# A minibinder and the leucines of a DUF177 protein

Let's begin with a leucine. It sits among acidic residues on the surface of our target, a DUF177 domain-containing protein from Acidobacteriota, and a 65-residue helical minibinder is modelled against it. Every structure and outcome here is a computed prediction, plausible but never checked by measurement.

Here is the target: MIIELANIGPRPKAIDLIVRADDIDLDVDGTELKADVQFSGETVREDGKAHVRGTITAALTIDCTRCLEPIGESIEIAFDDIFVDPADAPSETEIAVDVEALDESIAEDGQVDLINVIREQILLALPEQRFCREDCKGLCPKCGSNRNLIDCKCEENEIDPRWAALKNFR

And here is the starting binder: QLSDEEIREKFKEEYREENMSLEEAIRFGRSIGANPRNIKKIVRAINRYISLESFLELVRRLRRQ

Backbone model:
Amino acid sequence: MIIELANIGPRPKAIDLIVRADDIDLDVDGTELKADVQFSGETVREDGKAHVRGTITAALTIDCTRCLEPIGESIEIAFDDIFVDPADAPSETEIAVDVEALDESIAEDGQVDLINVIREQILLALPEQRFCREDCKGLCPKCGSNRNLIDCKCEENEIDPRWAALKNFR
Amino acid sequence: QLSDEEIREKFKEEYREENMSLEEAIRFGRSIGANPRNIKKIVRAINRYISLESFLELVRRLRRQ
């Protein structure tokens, strides 16, 4: 969904959008959308600034960092982003002395790609690590078993069965 | 807390002529110890290809807040 920056005026325009999970590629290993993503919000120009704002609702699975079991997550993201034309973007000098100059997003070609905005908000909201439980035991390095579920019989000093067969070789 | 010199070294190692992906830029911001509330600003600064000295000044200002 493309929003033209020039069409954002002082009267709020409501946007309700359902984005198919297949149309959003998060491109993050171990993270998947479980359902279509809902956005409810508006565009409006306030004090000369073009706002795109609203709430994103998404359901995901995120793999446990240690045992890789998928963890269900529901996220709700509220955002209010100001978009500016590239010609009005802050200069390098302005960025260096005023960190709030980076609060504005650039509308390339005078356009806001709302699906890409939604994708970015989801990516920024993802945790760096996610554990199914605080004391997750992870995977056995020898057999790949989930140690939270089973107690595998892999021992550090156990002889590989192939090696044991060779020792019996005359 | 990374020092200015440590940030310089990470910036030189990670900075590319190509755009970083959003995930790469987030990871870089976290690696230099940026406060989570400032990650978005760090990502935007990286994507605008500001100079090393401007980036260091930005980091200093963000740390004072």

Our leucine is the target's Leu102, met by binder helices 3 and 4. Binder helix 2 lies against the target's Leu123 and Leu124, while the loop leading into helix 4 reaches the target's Glu92. Each round makes substitutions in the best binder so far, which we call the reference.

## The Leu123 patch and the Leu102 region

We start with L22F in helix 2, and what it does to predicted binding is strengthen it greatly. The binder's Leu22 rests against the target's Glu120 and Leu123. Phenylalanine keeps both and also reaches Leu124, so the larger ring probably covers this hydrophobic patch more fully. Elsewhere, the binder's Arg44 gains a salt bridge to the target's Asp81, and its Ala45 settles against Leu102. This variant becomes the reference.

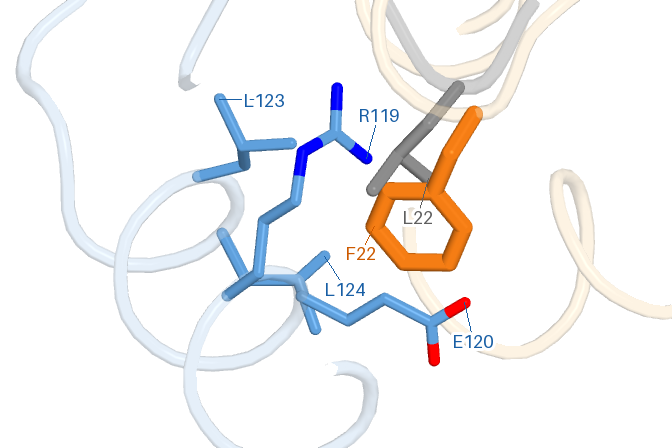
L22F beside the target's Arg119, Glu120, Leu123 and Leu124, with the old side chain gray, the new one orange and target residues blue. The close-ups each come from a single predicted structure, whose polar contacts are dashed; the description keeps to bonds found in a majority of the models.

Once R30A, K40D and R44S are introduced, the binder is predicted to bind far more weakly. No reliable pose emerges, so we can only ask what was removed. The binder's Arg30 hydrogen-bonds to the backbone of the target's Leu126 and touches Glu128. Its Lys40 and Arg44 both pair with the target's Asp81, and Arg44 also hydrogen-bonds to Ser105 and the backbone of Leu102 and Asp103. Shedding so much positive charge against an acidic surface is a plausible cause. The reference stays.

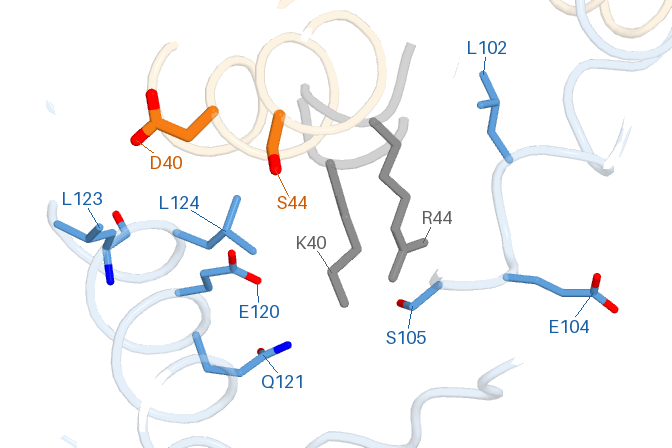
R44S and K40D laid onto the earlier design's pose, near the target's Leu102, Ser105, Gln121 and Leu124.

Against the reference, the variant with I39V, K41R, R44A and L58M roughly ties on predicted affinity. Alanine at binder position 44 still touches Leu102 but gives up the salt bridge and hydrogen bonds. Arginine at 41 keeps the bridge to the target's Asp103 and extends to Val99 and Glu100, and the binder's Arg37 now pairs with Asp103 too. Those gains may offset the loss. Methionine at 58 packs as leucine does, and valine at 39 loses only a marginal contact. We keep none of these.

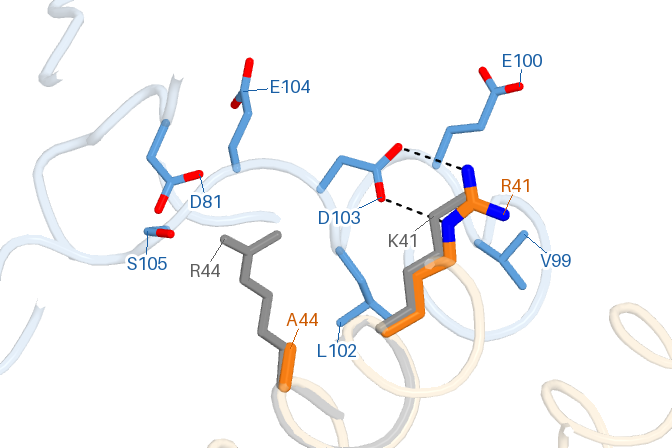
K41R and R44A near the target's Asp81, Val99, Glu100, Leu102 and Asp103.

In the variant with I26V and K40E, predicted recognition of the target is poorer. The binder's Ile26 lies against the target's Leu123 and Leu124, which the shorter valine only grazes. Glutamate at 40 gains a hydrogen bond to the target's Gln121, but turns the salt bridge with Asp81 into a meeting of negative charges. Either might contribute, and this round cannot separate them. The reference is unchanged.

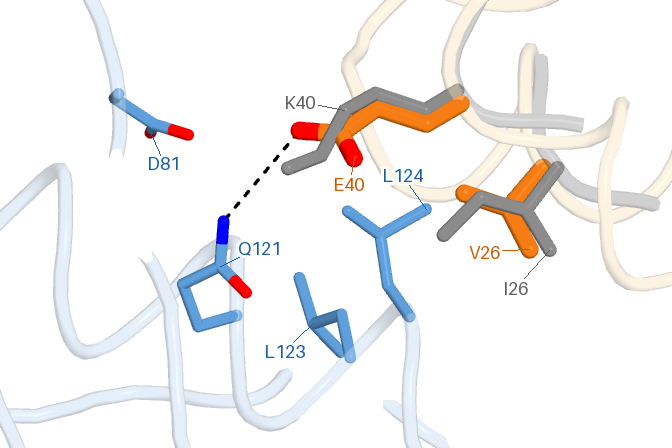
K40E and I26V with the target's Asp81, Gln121, Leu123 and Leu124.

What R30M, K41M, S54N and R61W do to predicted binding is weaken it severely, and the model finds no convincing placement. Methionines cannot reproduce Arg30's hydrogen bond or Lys41's salt bridge. The binder's Ser54 hydrogen-bonds to the target's Glu92, and its Arg61 to the backbone of Ala96, so those polar contacts are put at risk too. We cannot single out a cause, and the variant is dropped.

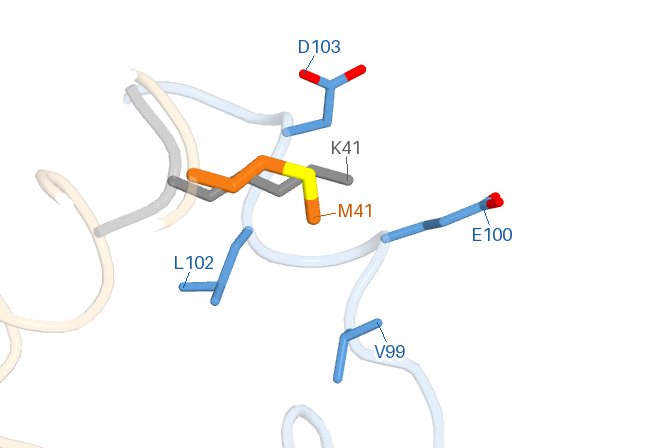
K41M beside the target's Val99, Glu100, Leu102 and Asp103.

Once F22M, I39L and R48I are introduced, we have a weaker predicted binder. Methionine at 22 reaches the same target residues as phenylalanine, and leucine at 39 makes firmer contact with Leu124. The clearest change is at binder position 48. Arginine there lies along the target's Leu102 and Ile106 and hydrogen-bonds to the backbone of Glu104, whereas isoleucine touches only Ile95. That loss may matter, as may the missing ring at 22. The reference stands.

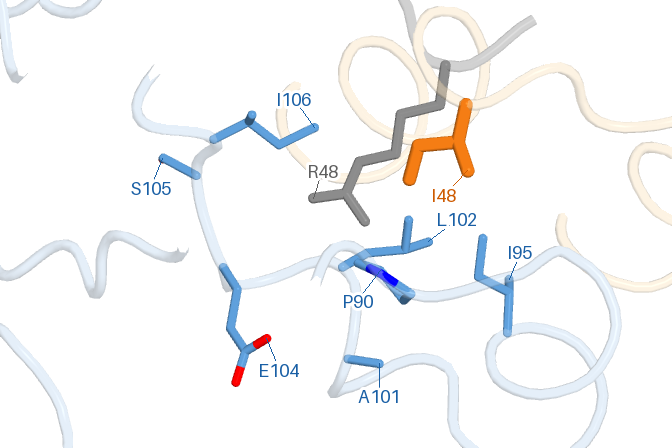
R48I among the target's Ile95, Leu102, Glu104 and Ile106.

## The flanks, at Asp27, Val99 and Glu92

Against the reference, the variant with E23P and K40E wins on predicted affinity. The binder's Glu23 forms a salt bridge with the target's Arg119, but also sits close to the negative Asp27. Proline removes both interactions and nestles against Asp27, Val28 and Leu123. It is also often comfortable near the start of a helix, as here. Glutamate at 40 again faces Asp81, so proline looks the likelier source of the gain, though it is not tested alone. Both go into the new reference.

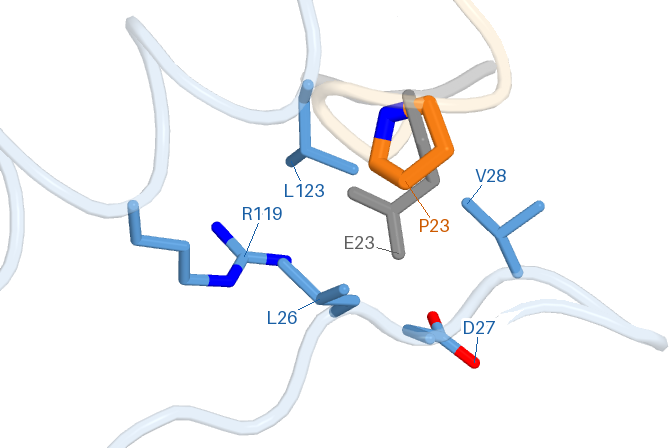
E23P with the target's Asp27, Val28, Arg119 and Leu123.

In the variant with A45R and L62R, predicted recognition is far poorer, with no dependable pose. The binder's Ala45 rests on the target's Leu102, and its Leu62 on Val99. Each is a nonpolar contact now handed a long, charged side chain. Positive charge may suit the target overall, but probably not at one or both of these spots. We discard the pair.

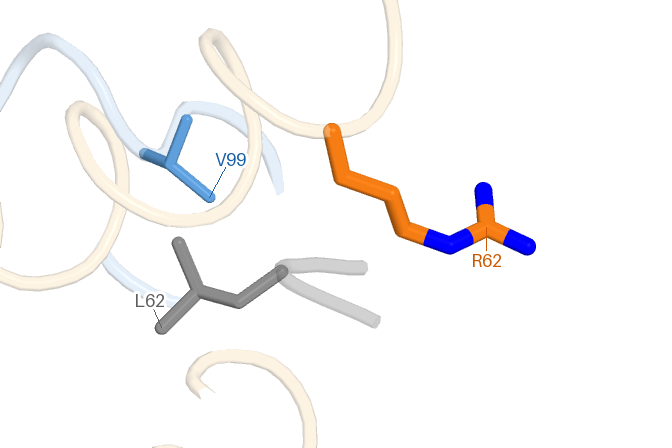
L62R laid onto the earlier design's pose, beside the target's Val99.

What I26V, N47M and S54A do to predicted binding is strengthen it. Valine at 26 again only brushes the target's leucines, and position 47 makes no lasting contact before or after. Alanine at 54 stays against the target's Glu92 without serine's hydrogen bond, while the binder's Glu57 gains contact with Ala96. The contacts hardly explain the gain, though alanine may steady helix 4. All three are carried forward. Notice that I26V and K40E, which lost as a pair, now both belong to the reference.

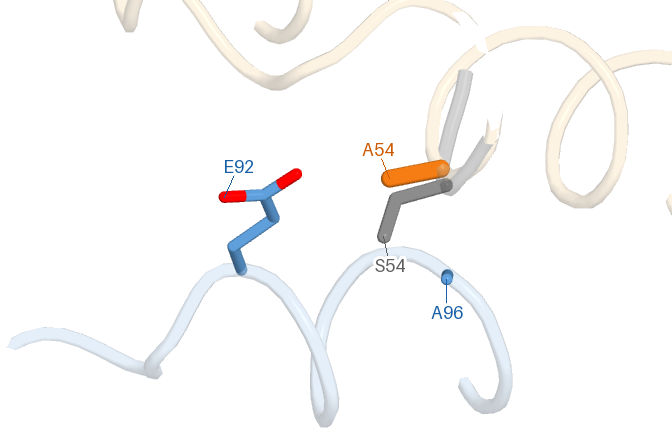
S54A near the target's Glu92 and Ala96.

## The binder's outer surface and the Ala96 edge

Once D4E, R16G, N19G and G29A are introduced, the binder is predicted to bind more tightly. None of these positions holds a steady contact with the target, before or after, so contacts give no explanation. Perhaps the fold benefits, since glycine suits turns, where 16 and 19 lie, and alanine suits a helix, where 29 lies. This becomes the reference.

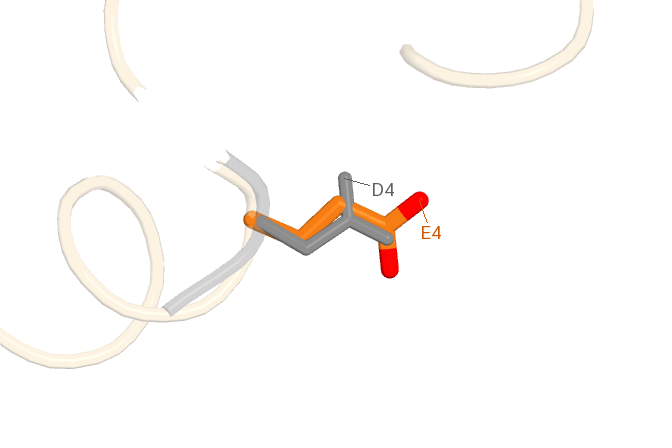
D4E on the binder, with no target residue close enough to be drawn.

Against the reference, the R61E variant about ties on predicted affinity. In helix 4, arginine hydrogen-bonds to the backbone of the target's Ala96 and touches Val97, while glutamate leans on Val99 instead. Even a charge reversal is tolerated, which suggests that this hydrogen bond contributes little. We keep Arg61.

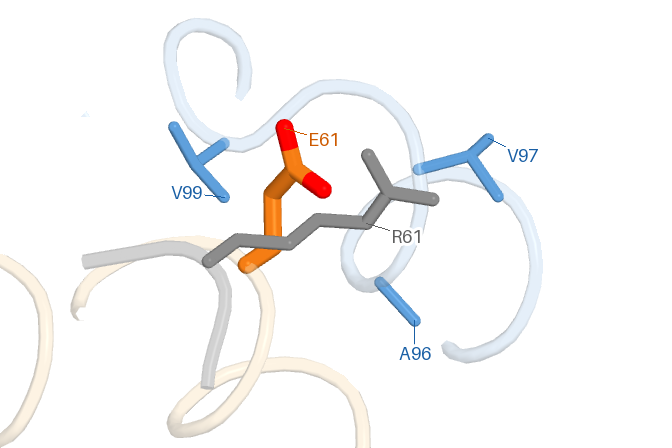
R61E with the target's Ala96, Val97 and Val99.

In the N35K variant, predicted recognition is essentially intact. This binder loop position has no steady contact with the target as either asparagine or lysine, and the added charge brings no evident benefit. The reference keeps asparagine.

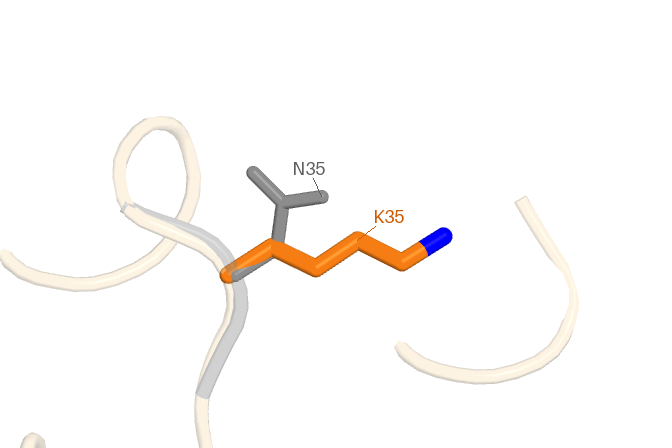
N35K on the binder, with no target residue near enough to appear.

## Back around Leu102 and Leu123

What R48K does to predicted binding is weaken it. Lysine keeps the charge and the contact with the target's Leu102, but loses Ile106 and the hydrogen bond to the Glu104 backbone. Because this substitution comes alone, we learn that charge is not sufficient here. Arginine's reach and broad guanidinium group probably matter, which also fits the earlier isoleucine variant. Arg48 stays.

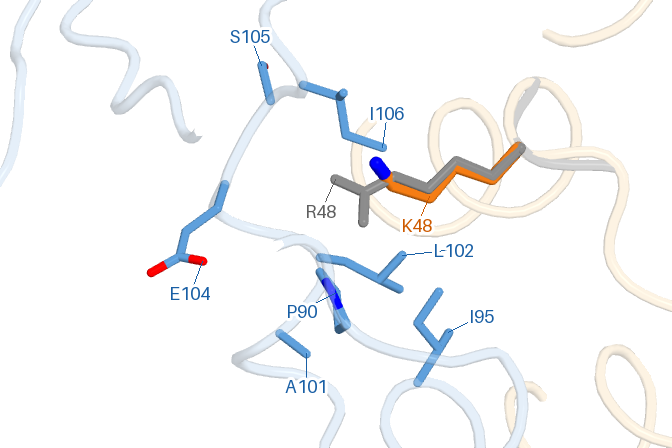
R48K near the target's Leu102, Glu104 and Ile106.

Once P23V, V43M and I50Y are introduced, predicted binding is much weaker, and the pose is too uncertain to read. In the reference, the binder's Pro23 touches the target's Asp27 and Leu123, its Val43 grazes Leu124, and its Ile50 lies against Glu92 and Ile95. The bulkier methionine and tyrosine might crowd the interface, or the proline might be missed. We keep the reference.

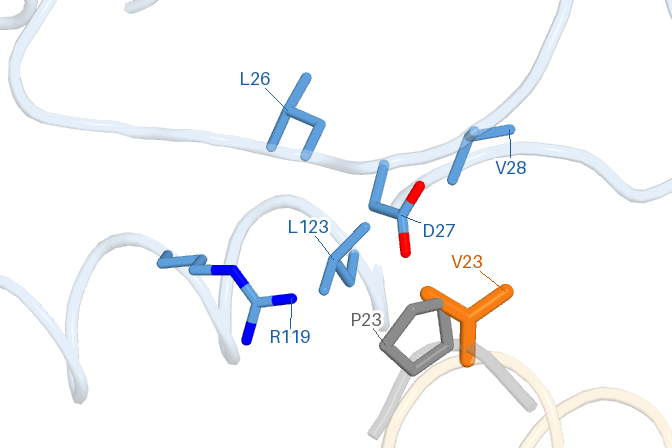
P23V beside the target's Asp27, Val28, Arg119 and Leu123.

Against the reference, the variant with F22L, P23E, V26I and R30V loses heavily on predicted affinity, leaving no trustworthy pose. The first three restore starting residues in helix 2, giving up the aromatic ring and the proline. Valine at 30 cannot make arginine's hydrogen bond to the target's Leu126 backbone. Undoing L22F probably costs something, but we cannot apportion the loss. The variant is set aside.

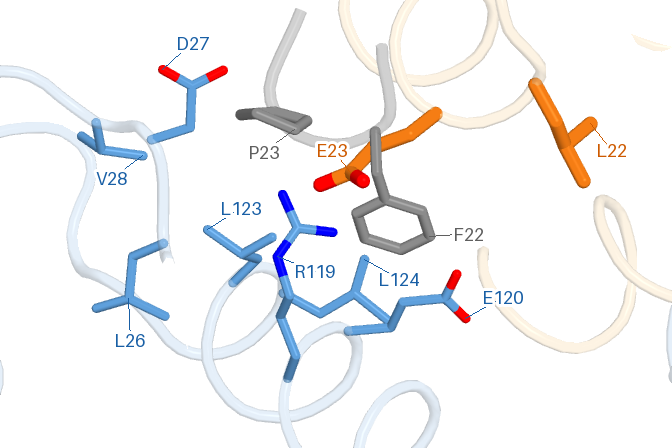
F22L and P23E laid onto the earlier design's pose, near the target's Asp27, Glu120, Leu123 and Leu124.

In the K41N variant, predicted recognition is poorer. Asparagine still touches the target's Leu102 and adds Val99, but offers Asp103 a neutral hydrogen bond in place of a salt bridge. The charge seems to be what counts, consistent with arginine keeping that bridge in a variant that tied. Lys41 remains.

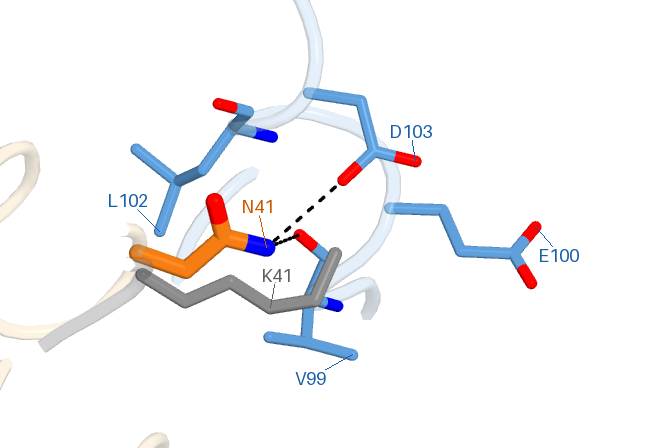
K41N with the target's Val99, Leu102 and Asp103.

What F22R, R44K and I50L do to predicted binding is weaken it sharply. Arginine at 22 gains a salt bridge to the target's Glu120, but loses Leu124 and brings charge to a hydrophobic patch. Lysine at 44 hydrogen-bonds to Ser105, yet loses the Asp81 bridge and the bond to the Asp103 backbone. Leucine at 50 keeps isoleucine's contacts. Suspicion therefore falls on the first two, and the reference is retained.

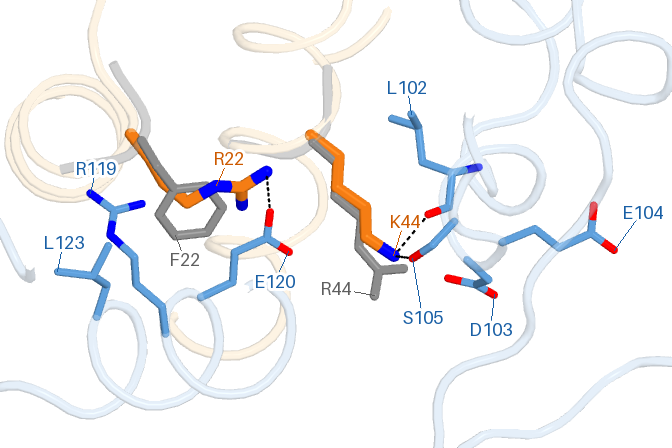
R44K and F22R with the target's Leu102, Asp103, Ser105, Glu120 and Leu123.

## Helix 1 and the loop beside Glu92

Once E13R, Y15R and Y49G are introduced, we have a tighter predicted binder. Binder positions 13 and 15 make no steady target contact in either form. Tyr49 makes none either, and glycine there just skims the target's Glu92. The binder's Lys41 and Arg61 pick up Val99, while its Ile50 loses Ile95. These small shifts explain little, although a more positive binder or a more relaxed loop could help. We carry all three forward.

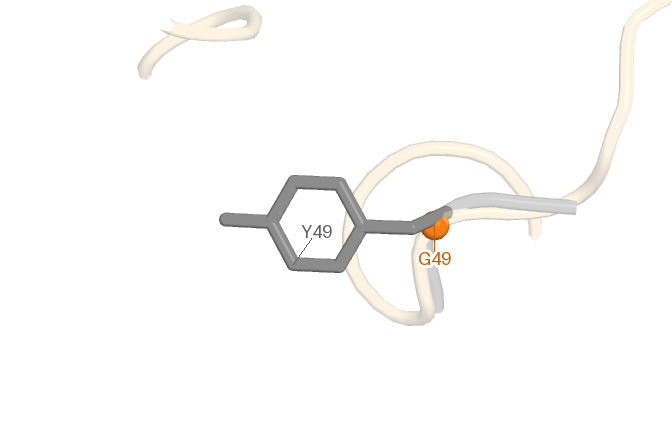
Y49G in the binder's loop, with no target residue close enough to be drawn.

## What this target wants

That reference is the best design overall, with a confidently modelled interface and far stronger predicted binding than the start.

Its sequence is: QLSEEEIREKFKRERGEEGMSFPEAVRFARSIGANPRNIEKIVRAIMRGISLEAFLELVRRLRRQ

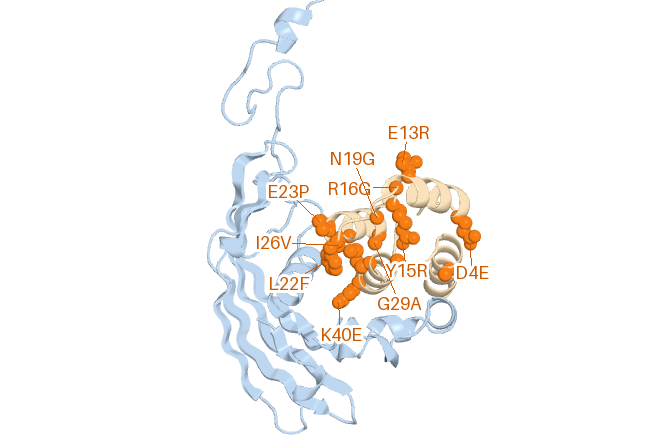
The whole final complex, with the target pale blue, the binder pale orange and side chains that differ from the start as orange spheres.

The predictions favor hydrophobic cover for the target's Leu123 and Leu124, with phenylalanine at binder position 22 and, less certainly, proline at 23 beside Asp27. Around the target's Leu102, they favor long, basic side chains, with a positive charge at 41 for Asp103 and arginine specifically at 48 for the Glu104 backbone.

The binder's Arg44 is richly connected, though one variant ties without it. Its Arg30 looks worth keeping, but is only ever replaced alongside other residues. Nonpolar residues at binder positions 45, 58 and 62 cover the target's Leu102 and Val99, and the binder's Ile50, Ser51 and Ala54 meet Glu92. Positions 35 and 61 tolerate the changes tried, and substitutions away from the interface can help too.

The predictions argue against lysine at 48 and asparagine at 41. With less certainty, they also warn against putting charge on the hydrophobic contacts at 22, 45 and 62, and against stripping several basic residues from the interface at once.